An aspartate lies among the leucine and phenylalanine side chains of this site, a negative charge in oily company. It belongs to our target, a bacterial ureidoglycolate hydrolase, and our binder is a nanobody. Every structure and outcome here is computed, judged at a predicted interface, and none is measured.

Here is the target: MADSKYGKYIISNPMVADPDSSQGEGIKGVTFPNEIFMNASLVKGCPMLVDIGWHFTIPDPDPVELTHFHDFDTVLCFVGSDPKNPSNLGAELEMQLGDEKHMLTRTCAIFIPKGLDHCPLIHRSVDRPYLQIGFAIYDKDQTQ

And here is the starting nanobody: EVQLVESGGGLVQAGGSLRLSCVASGITVSRSFMAWYRQPPGNERDWVATIRYRGLAYADSVKGRFTVSRDNAKNTLYLQMNSLEPEDTATYYCWDIWRFIWGQGTLVTVSS

Backbone model:
């Protein structure tokens, strides 16, 4: 899309690994590194990071994410793909938050405050594709 | 405090090779969602490559020529650049994607 006043606000080109590429190895069963990624570096004025990825099957390897924390707040969303049962995630995920393990089986969102250890996210089953969306919420000083 | 320090840039002839380094402190590179970006003179930063655990992704413009790797003992991310072209001239940055932190950059100049 050339020559659009507002097209610069739209990201539709995923940064996915080419599975036939000789340069490296993707992670089977998910879009990698993302289906869509947006932040201020890609879209000037964007005040946050958005990271969107599909999970089609149990990832190989699983878990993709090991235990870690951030110095910023995040929200993670897990969205099921069954139009007749949108509350059903279609997967059984074990998410670690601090020293607690939580089983996720429903469409949900998780607030992860800065400094909180989280993950691994372990896929016990994936019966239907689900969408994982990550948001990073920056302090003003972190956007520059 | 998290810091990323890029090095290894310089002047190289077209067709040549360079290896860039990104030494990290305050984070563990092997557990981080890391990327290389570059900023050509007078242009915006462009994504080059991503590494996250064993997963790798490359921009189409560098596939087959650039390789990302890391040395966990040195907490260092590398970018091996082969078959360099004048269009690869840029300041190269390593970037912790989720922490939104990048280093000061290292300049690569590829002459014809």
């Amino acid at each position: 899309m050339a020559d659009s006043k507002y097209g610069k606000y739209i990201i539709s080109n995923p940064m996915v690994a080419d599975p036939d590429s000789s340069q490296g190895e993707g992670i089977k069963g998910v879009t990698f590194p993302n289906e869509i990624f947006m932040n201020a570096s890609l879209v000037k004025g964007c005040p946050m990071l958005v990271d969107i990825g599909w999970h089609f099957t149990i990832p190989d390897p699983d878990p993709v994410e090991l235990t870690h924390f951030h110095d910023f707040d995040t929200v993670l969303c897990f969205v099921g793909s069954d139009p007749k049962n949108p509350s059903n995630l279609g997967a059984e995920l074990e998410m670690q938050l601090g020293d607690e393990k939580h089983m996720l089986t429903r469409t949900c969102a998780i607030f992860i405050p800065k400094g909180l250890d989280h993950c691994p996210l372990i896929h016990r089953s994936v019966d239907r594709p689900y969408l994982q969306i990550g948001f990073a919420i920056y302090d003003k000083d972190q956007t520059q | 405090e998290v810091q990323l320090v890029e090095s290894g840039g310089g002047l190289v002839q077209a067709g040549g090779s360079l290896r860039l380094s990104c030494v990290a402190s305050g984070i563990t590179v092997s557990r981080s969602f890391m990327a290389w970006y570059r900023q050509p003179p007078g242009n915006e930063r462009d994504w080059v490559a991503t590494i996250r655990y064993r997963g790798l992704a490359y921009a189409d413009s560098v596939k087959g020529r650039f390789t990302v790797s890391r040395d966990n003992a040195k907490n260092t991310l590398y970018l091996q650049m082969n078959s360099l072209e004048p269009e690869d001239t840029a300041t190269y940055y390593c970037w912790d994607i989720w922490r939104f932190i990048w280093g000061q950059g290292t300049l690569v100049t590829v002459s014809s």

We number each chain sequentially, without an antibody scheme. At the start, the binder's W98 in CDR3 hydrogen-bonds to that aspartate, target D51, while CDR2 lies against target F32, P33, V64 and E65. We compare each mutant with the parent, meaning the best design so far.

## Mutant 1: R52Y

With R52Y installed, we get a predicted inferior binder. In the parent, this CDR2 arginine rests on target F32 and forms a salt bridge with target E65. Tyrosine cannot supply that charge, but the mutant has no reliable pose, so the cause stays uncertain.

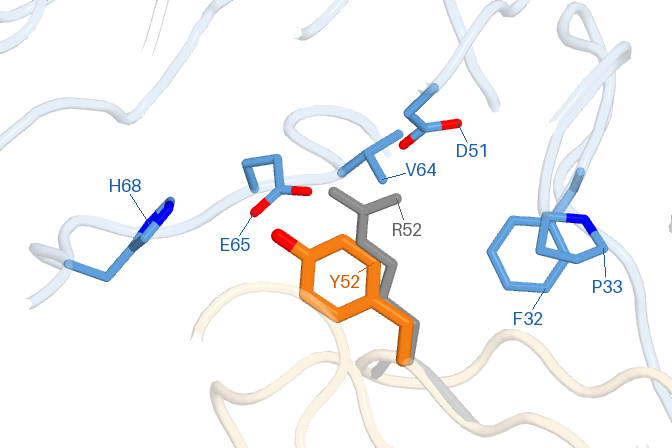
R52Y laid onto the parent's pose near target F32 and E65, with the old side chain gray, the new one orange and target residues blue. Only one of the repeated predictions is pictured each time, with dashes for its possible hydrogen bonds; the text counts only contacts that most of the models share.

## Mutant 2: Y53F, G55A, L56I, W98F

Combining Y53F, G55A, L56I and W98F brings a predicted affinity gain, and the pose shifts. In CDR2, position 53 sheds its hydroxyl and moves from target V64 to E65, L66 and H68. The new methyl of A55 settles on target F32, while position 56 remains peripheral.

In CDR3, F98 keeps target L49, H70 and F72, gives up several contacts including the hydrogen bond to target D51, and gains a backbone hydrogen bond to target Y138. Elsewhere, binder R31 reaches target F69, and binder R52 hydrogen-bonds to target H68. Better nonpolar fit may explain the gain, though we cannot credit any one mutation. All four go forward.

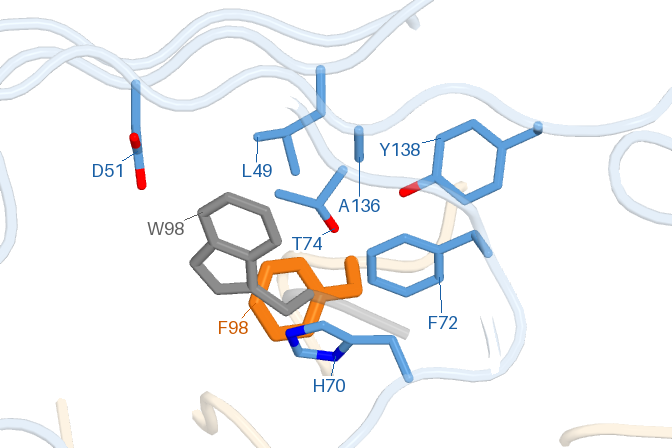
W98F among target L49, D51, H70, F72 and Y138.

## Mutant 3: R52Y

With R52Y on this new parent, predicted binding weakens sharply. The arginine here engages target H68 as well as F32 and E65. Those contacts may matter in this setting, but we have no trustworthy placement for the tyrosine.

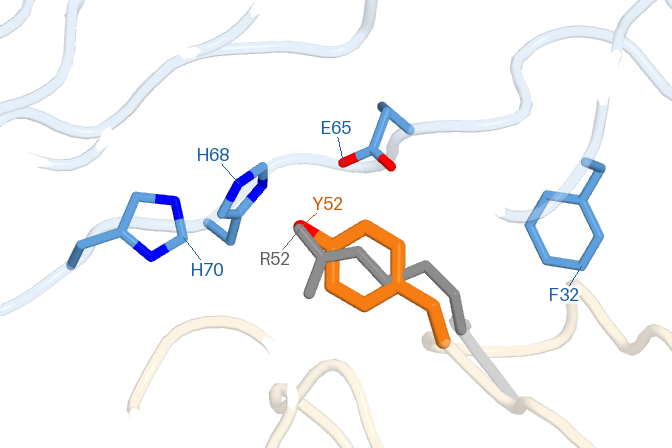
R52Y laid onto the parent's pose beside target F32, E65, H68 and H70.

## Mutant 4: A57S

Set against the parent, A57S underperforms in the prediction. This CDR2 alanine sits against target A17 and F32, whereas serine only grazes target F32 and P33. A hydroxyl probably suits this nonpolar patch less well than a plain methyl.

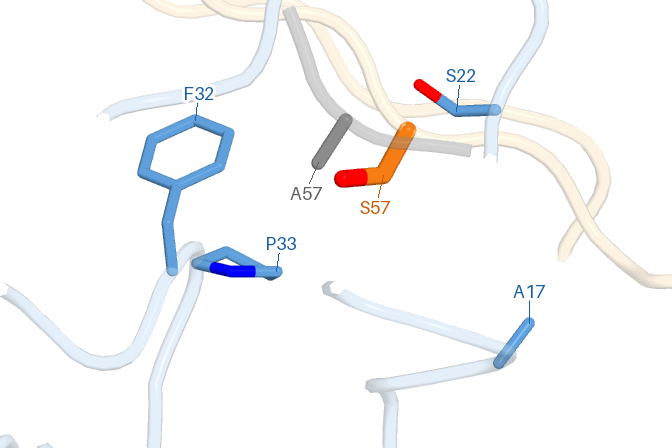
A57S near target A17, F32 and P33.

## Mutant 5: F53N, R54G, I56T, R99N

If we make F53N, R54G, I56T and R99N, affinity is expected to fall steeply. We remove a ring lying on target E65, L66 and H68, a hydrogen bond from binder R54 to the backbone of target P63, and a salt bridge from binder R99 to target D71. Binder I56 had little contact to lose. No dependable pose emerges, and we cannot divide the blame.

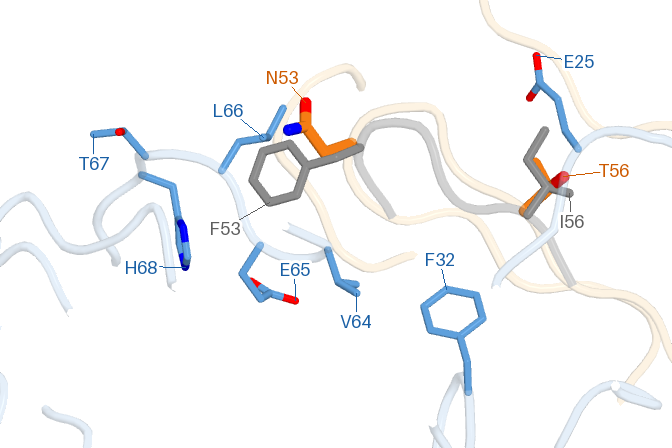
F53N and I56T laid onto the parent's pose near target F32, E65, L66 and H68.

## Mutant 6: T50N, F53G

Once T50N and F53G are made, the binder is predicted to grip more loosely than the parent. In CDR2, T50 normally touches target P33. Asparagine is more polar, and glycine removes the whole ring at 53. Either could cost packing, though the mutant's placement is uncertain.

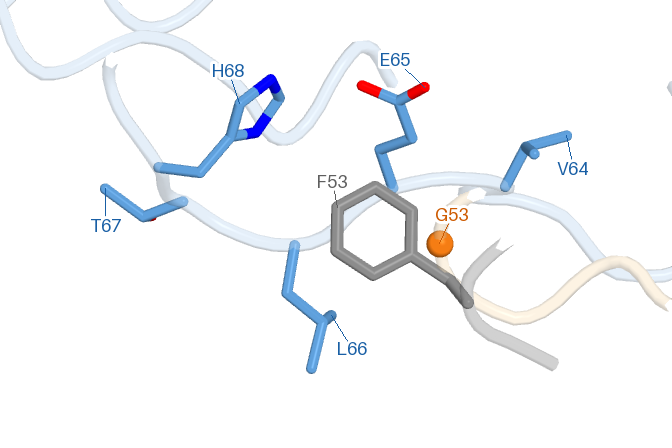
F53G beside target E65, L66 and H68.

## Mutant 7: R54Y, I97M, F98S, F100T

With R54Y, I97M, F98S and F100T installed, the modelled binder is inferior. Three mutations fall in CDR3, where I97 meets target F37, F98 meets target L49, H70 and F72, and F100 meets target A40, Y138 and T143. Trading two rings for small polar groups plausibly strips away hydrophobic contact, but there is no firm pose to confirm it.

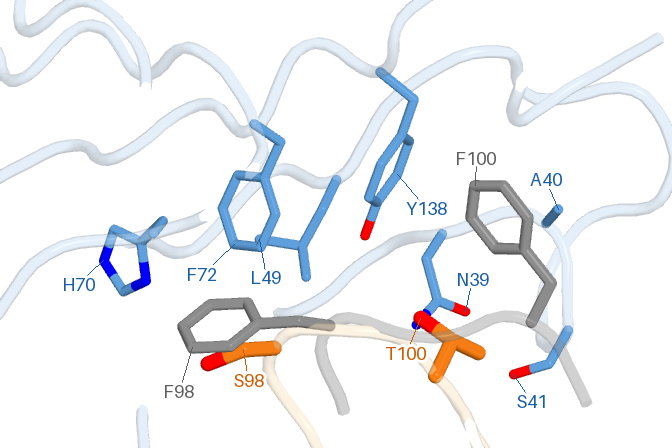
F100T and F98S near target A40, L49, H70, F72 and Y138.

## Mutant 8: T50L

T50L gives a large predicted affinity loss. Threonine fits against target P33, and with leucine the binder finds no convincing position. Since the mutant carrying asparagine also lost ground, we might infer that threonine's compact, branched shape matters here.

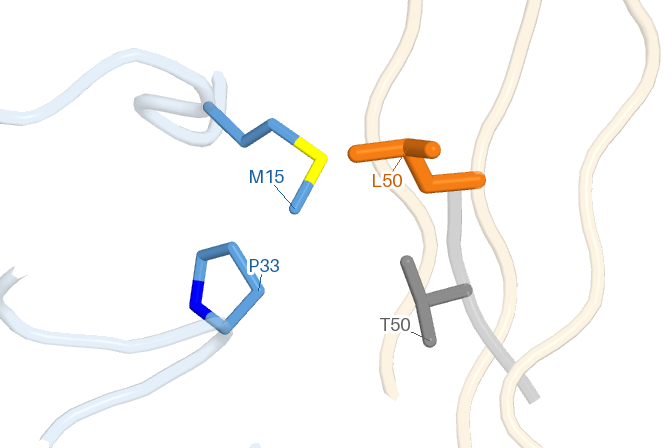
T50L beside target M15 and P33.

## Mutant 9: F33K

With F33K, predicted binding improves. The CDR1 phenylalanine simply leans on target P33. Lysine keeps that contact, hydrogen-bonds to the proline's backbone and forms a salt bridge with target D51. It seems to suit both sides of this spot, offering a hydrocarbon stem for packing and a positive tip for our aspartate. K33 joins the parent.

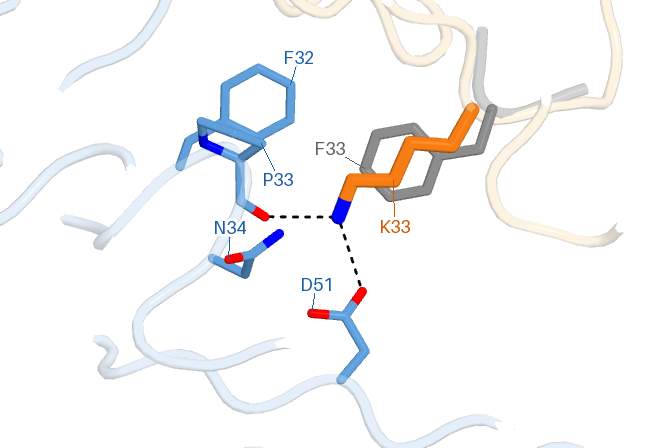
F33K near target F32, P33, N34 and D51.

## Mutant 10: F53W, R54Y, I56R, Y58R

The CDR2 set F53W, R54Y, I56R and Y58R is computed to underperform the parent by a wide margin. Yet W53 adds a hydrogen bond to target E65, R56 pairs its backbone with target E25 and G26, and R58 forms a salt bridge with target E25. Binder I97 does lose its backbone hydrogen bond to target N39, but the contacts do not explain so large a drop.

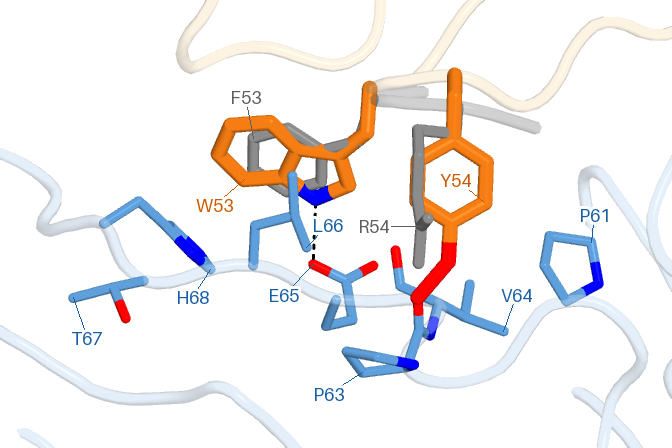
F53W and R54Y near target P61, P63, E65, L66 and H68.

## Mutant 11: K33F, R52Y, A55G, R99N

Should we make K33F, R52Y, A55G and R99N, expected affinity decreases greatly. Target D51, E65 and D71 all lose their salt-bridge partners, and the methyl against target I27 and F32 disappears. Removing so much positive charge from an acidic site is a plausible cause, though the pose is unresolved.

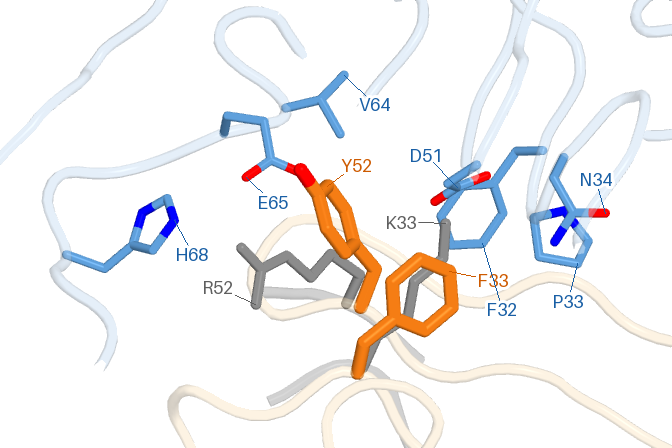
R52Y and K33F laid onto the parent's pose near target F32, P33, D51 and E65.

## Mutant 12: A55P

Once A55P is made, the modelled grip is far looser than the parent's. Alanine nestles against target I27 and F32. Proline restricts the backbone and removes its amide hydrogen, so it may distort CDR2, although we have no reliable structure to check.

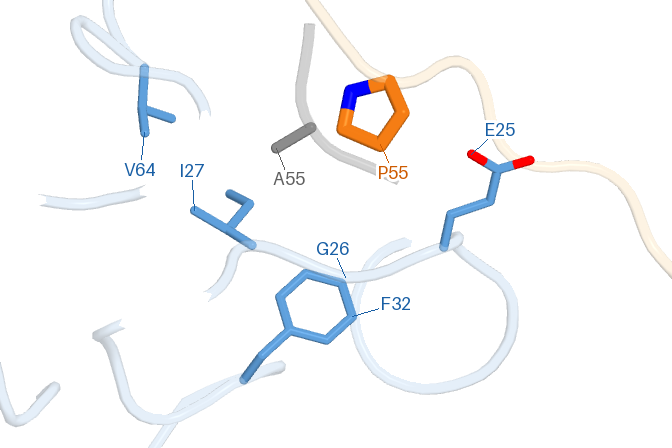
A55P near target I27, F32 and V64.

## Mutant 13: K33R, W95T

With K33R and W95T installed, the prediction is a much inferior binder. Arginine keeps the salt bridge to target D51 and the hydrogen bond to target P33, but no longer packs against that proline. In CDR3, W95 covers target F37, S41 and L42, whereas threonine makes no lasting contact. The missing ring is a natural suspect, but neither mutation is tested alone.

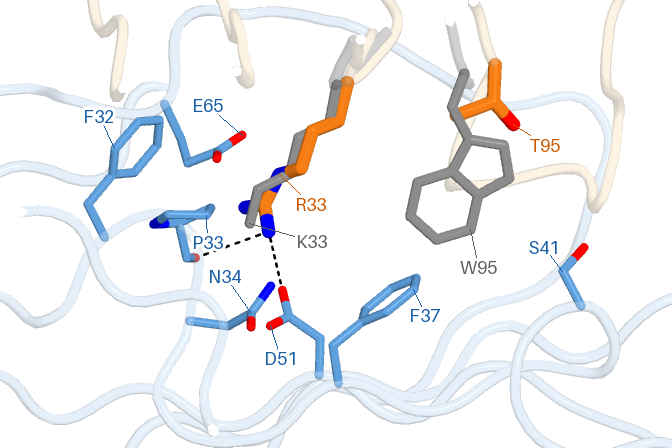
K33R and W95T near target P33, F37, S41 and D51.

## Mutant 14: F53M

F53M comes out at predicted affinity parity. Methionine covers the same target residues, E65, L66 and H68, which suggests that a flexible hydrophobic chain can stand in for the ring. The parent keeps F53.

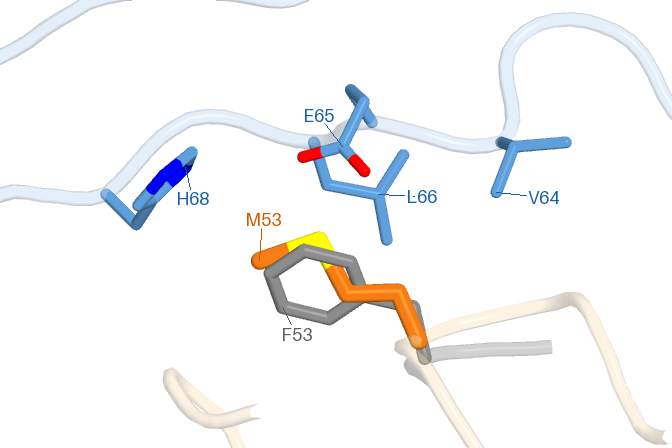
F53M beside target V64, E65, L66 and H68.

## Mutant 15: R52T, I56A, Y58W, F100Y

With R52T, I56A, Y58W and F100Y, computed binding weakens severely. Threonine lacks arginine's reach toward target E65 and H68, and Y100 adds a hydroxyl where phenylalanine meets target N39, A40, Y138 and T143. Binder positions 56 and 58 only skim the surface in the parent. With four mutations and no settled pose, the cause stays open.

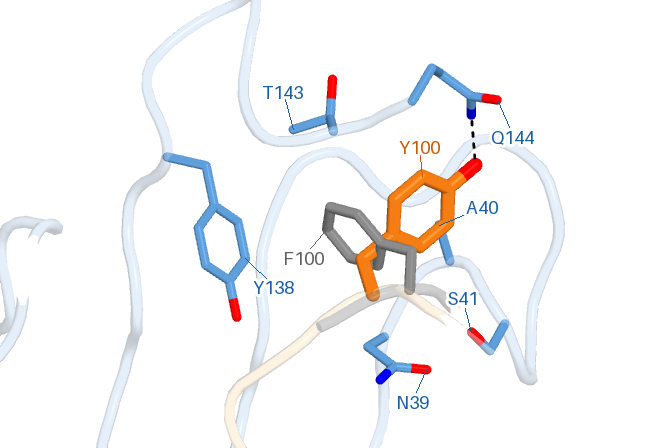
F100Y near target N39, A40, Y138 and T143.

## Mutant 16: F53V, R54H, Y58F, F100R

Taken together, F53V, R54H, Y58F and F100R fall far behind the parent in the prediction. Valine shortens the side chain facing target L66, histidine replaces the arginine reaching target P61 and P63, and R100 puts a charge where a ring lay against target Y138. Each could hurt, but the mutant cannot be placed with confidence.

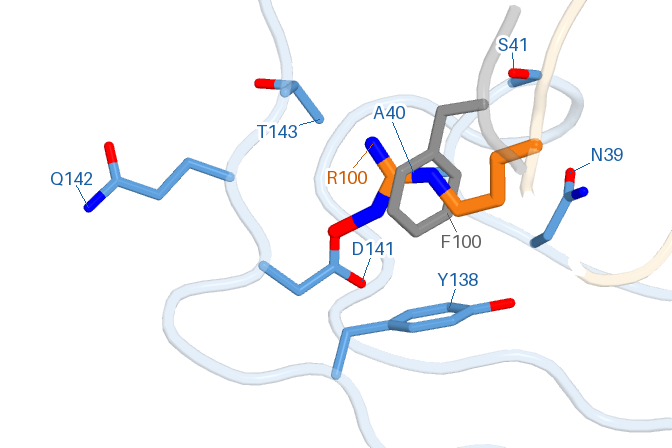
F100R near target N39, A40, Y138 and D141.

## Mutant 17: R52Y, I97A

If we pair R52Y with I97A, affinity is expected to increase. Y52 lies against target F32 and E65, without arginine's salt bridge or its hydrogen bond to target H68. The smaller A97 retains contact with target F37 and the backbone hydrogen bond to target N39. CDR2 also gains two backbone-to-backbone hydrogen bonds, from R54 to target V64 and from I56 to target I27.

Why does tyrosine fare differently now? Every earlier mutant carrying it had F33 and I97. Perhaps K33, A97 or both let the binder settle in a way that accommodates it, but we cannot separate these effects. We keep both mutations.

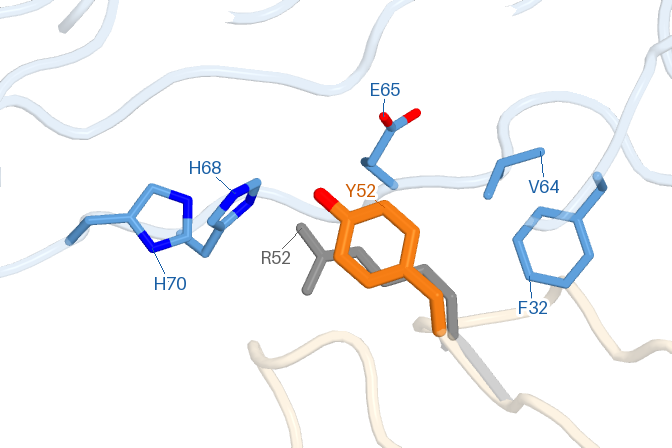
R52Y near target F32, V64, E65 and H68.

## What this target wants

That mutant is our best design, carrying F33K, R52Y, Y53F, G55A, L56I, I97A and W98F. It is predicted to bind far better than the start, with moderate confidence in the modelled interface.

Here is its sequence: EVQLVESGGGLVQAGGSLRLSCVASGITVSRSKMAWYRQPPGNERDWVATIYFRAIAYADSVKGRFTVSRDNAKNTLYLQMNSLEPEDTATYYCWDAFRFIWGQGTLVTVSS

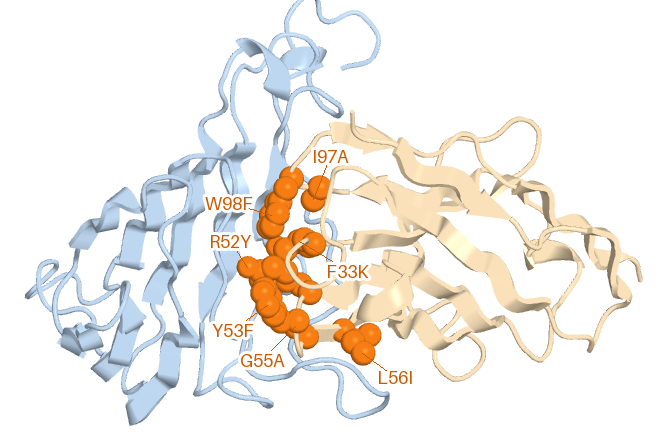
The final complex, with the target pale blue, the binder pale orange and side chains that differ from the start as orange spheres.

The predictions favor a lysine at binder position 33 to meet target D51. In CDR2, they favor compact residues, T50, A55 and A57, around target F32 and P33, and phenylalanine or methionine at 53 against target E65, L66 and H68. Position 52 depends on context: arginine is preferred alongside binder F33 and I97, while tyrosine works alongside K33 and A97.

In CDR3, the favored design keeps rings at 95, 98 and 100, facing target F37, F72 and Y138 respectively, and an arginine at 99 for target D71, though our evidence there comes from combined mutations. The predictions discourage leucine at 50, proline at 55, serine at 57 and sets that swap interface rings for small polar groups. They also caution us against collecting polar contacts for their own sake, since a mutant can gain hydrogen bonds and a salt bridge and still be predicted to bind much more weakly.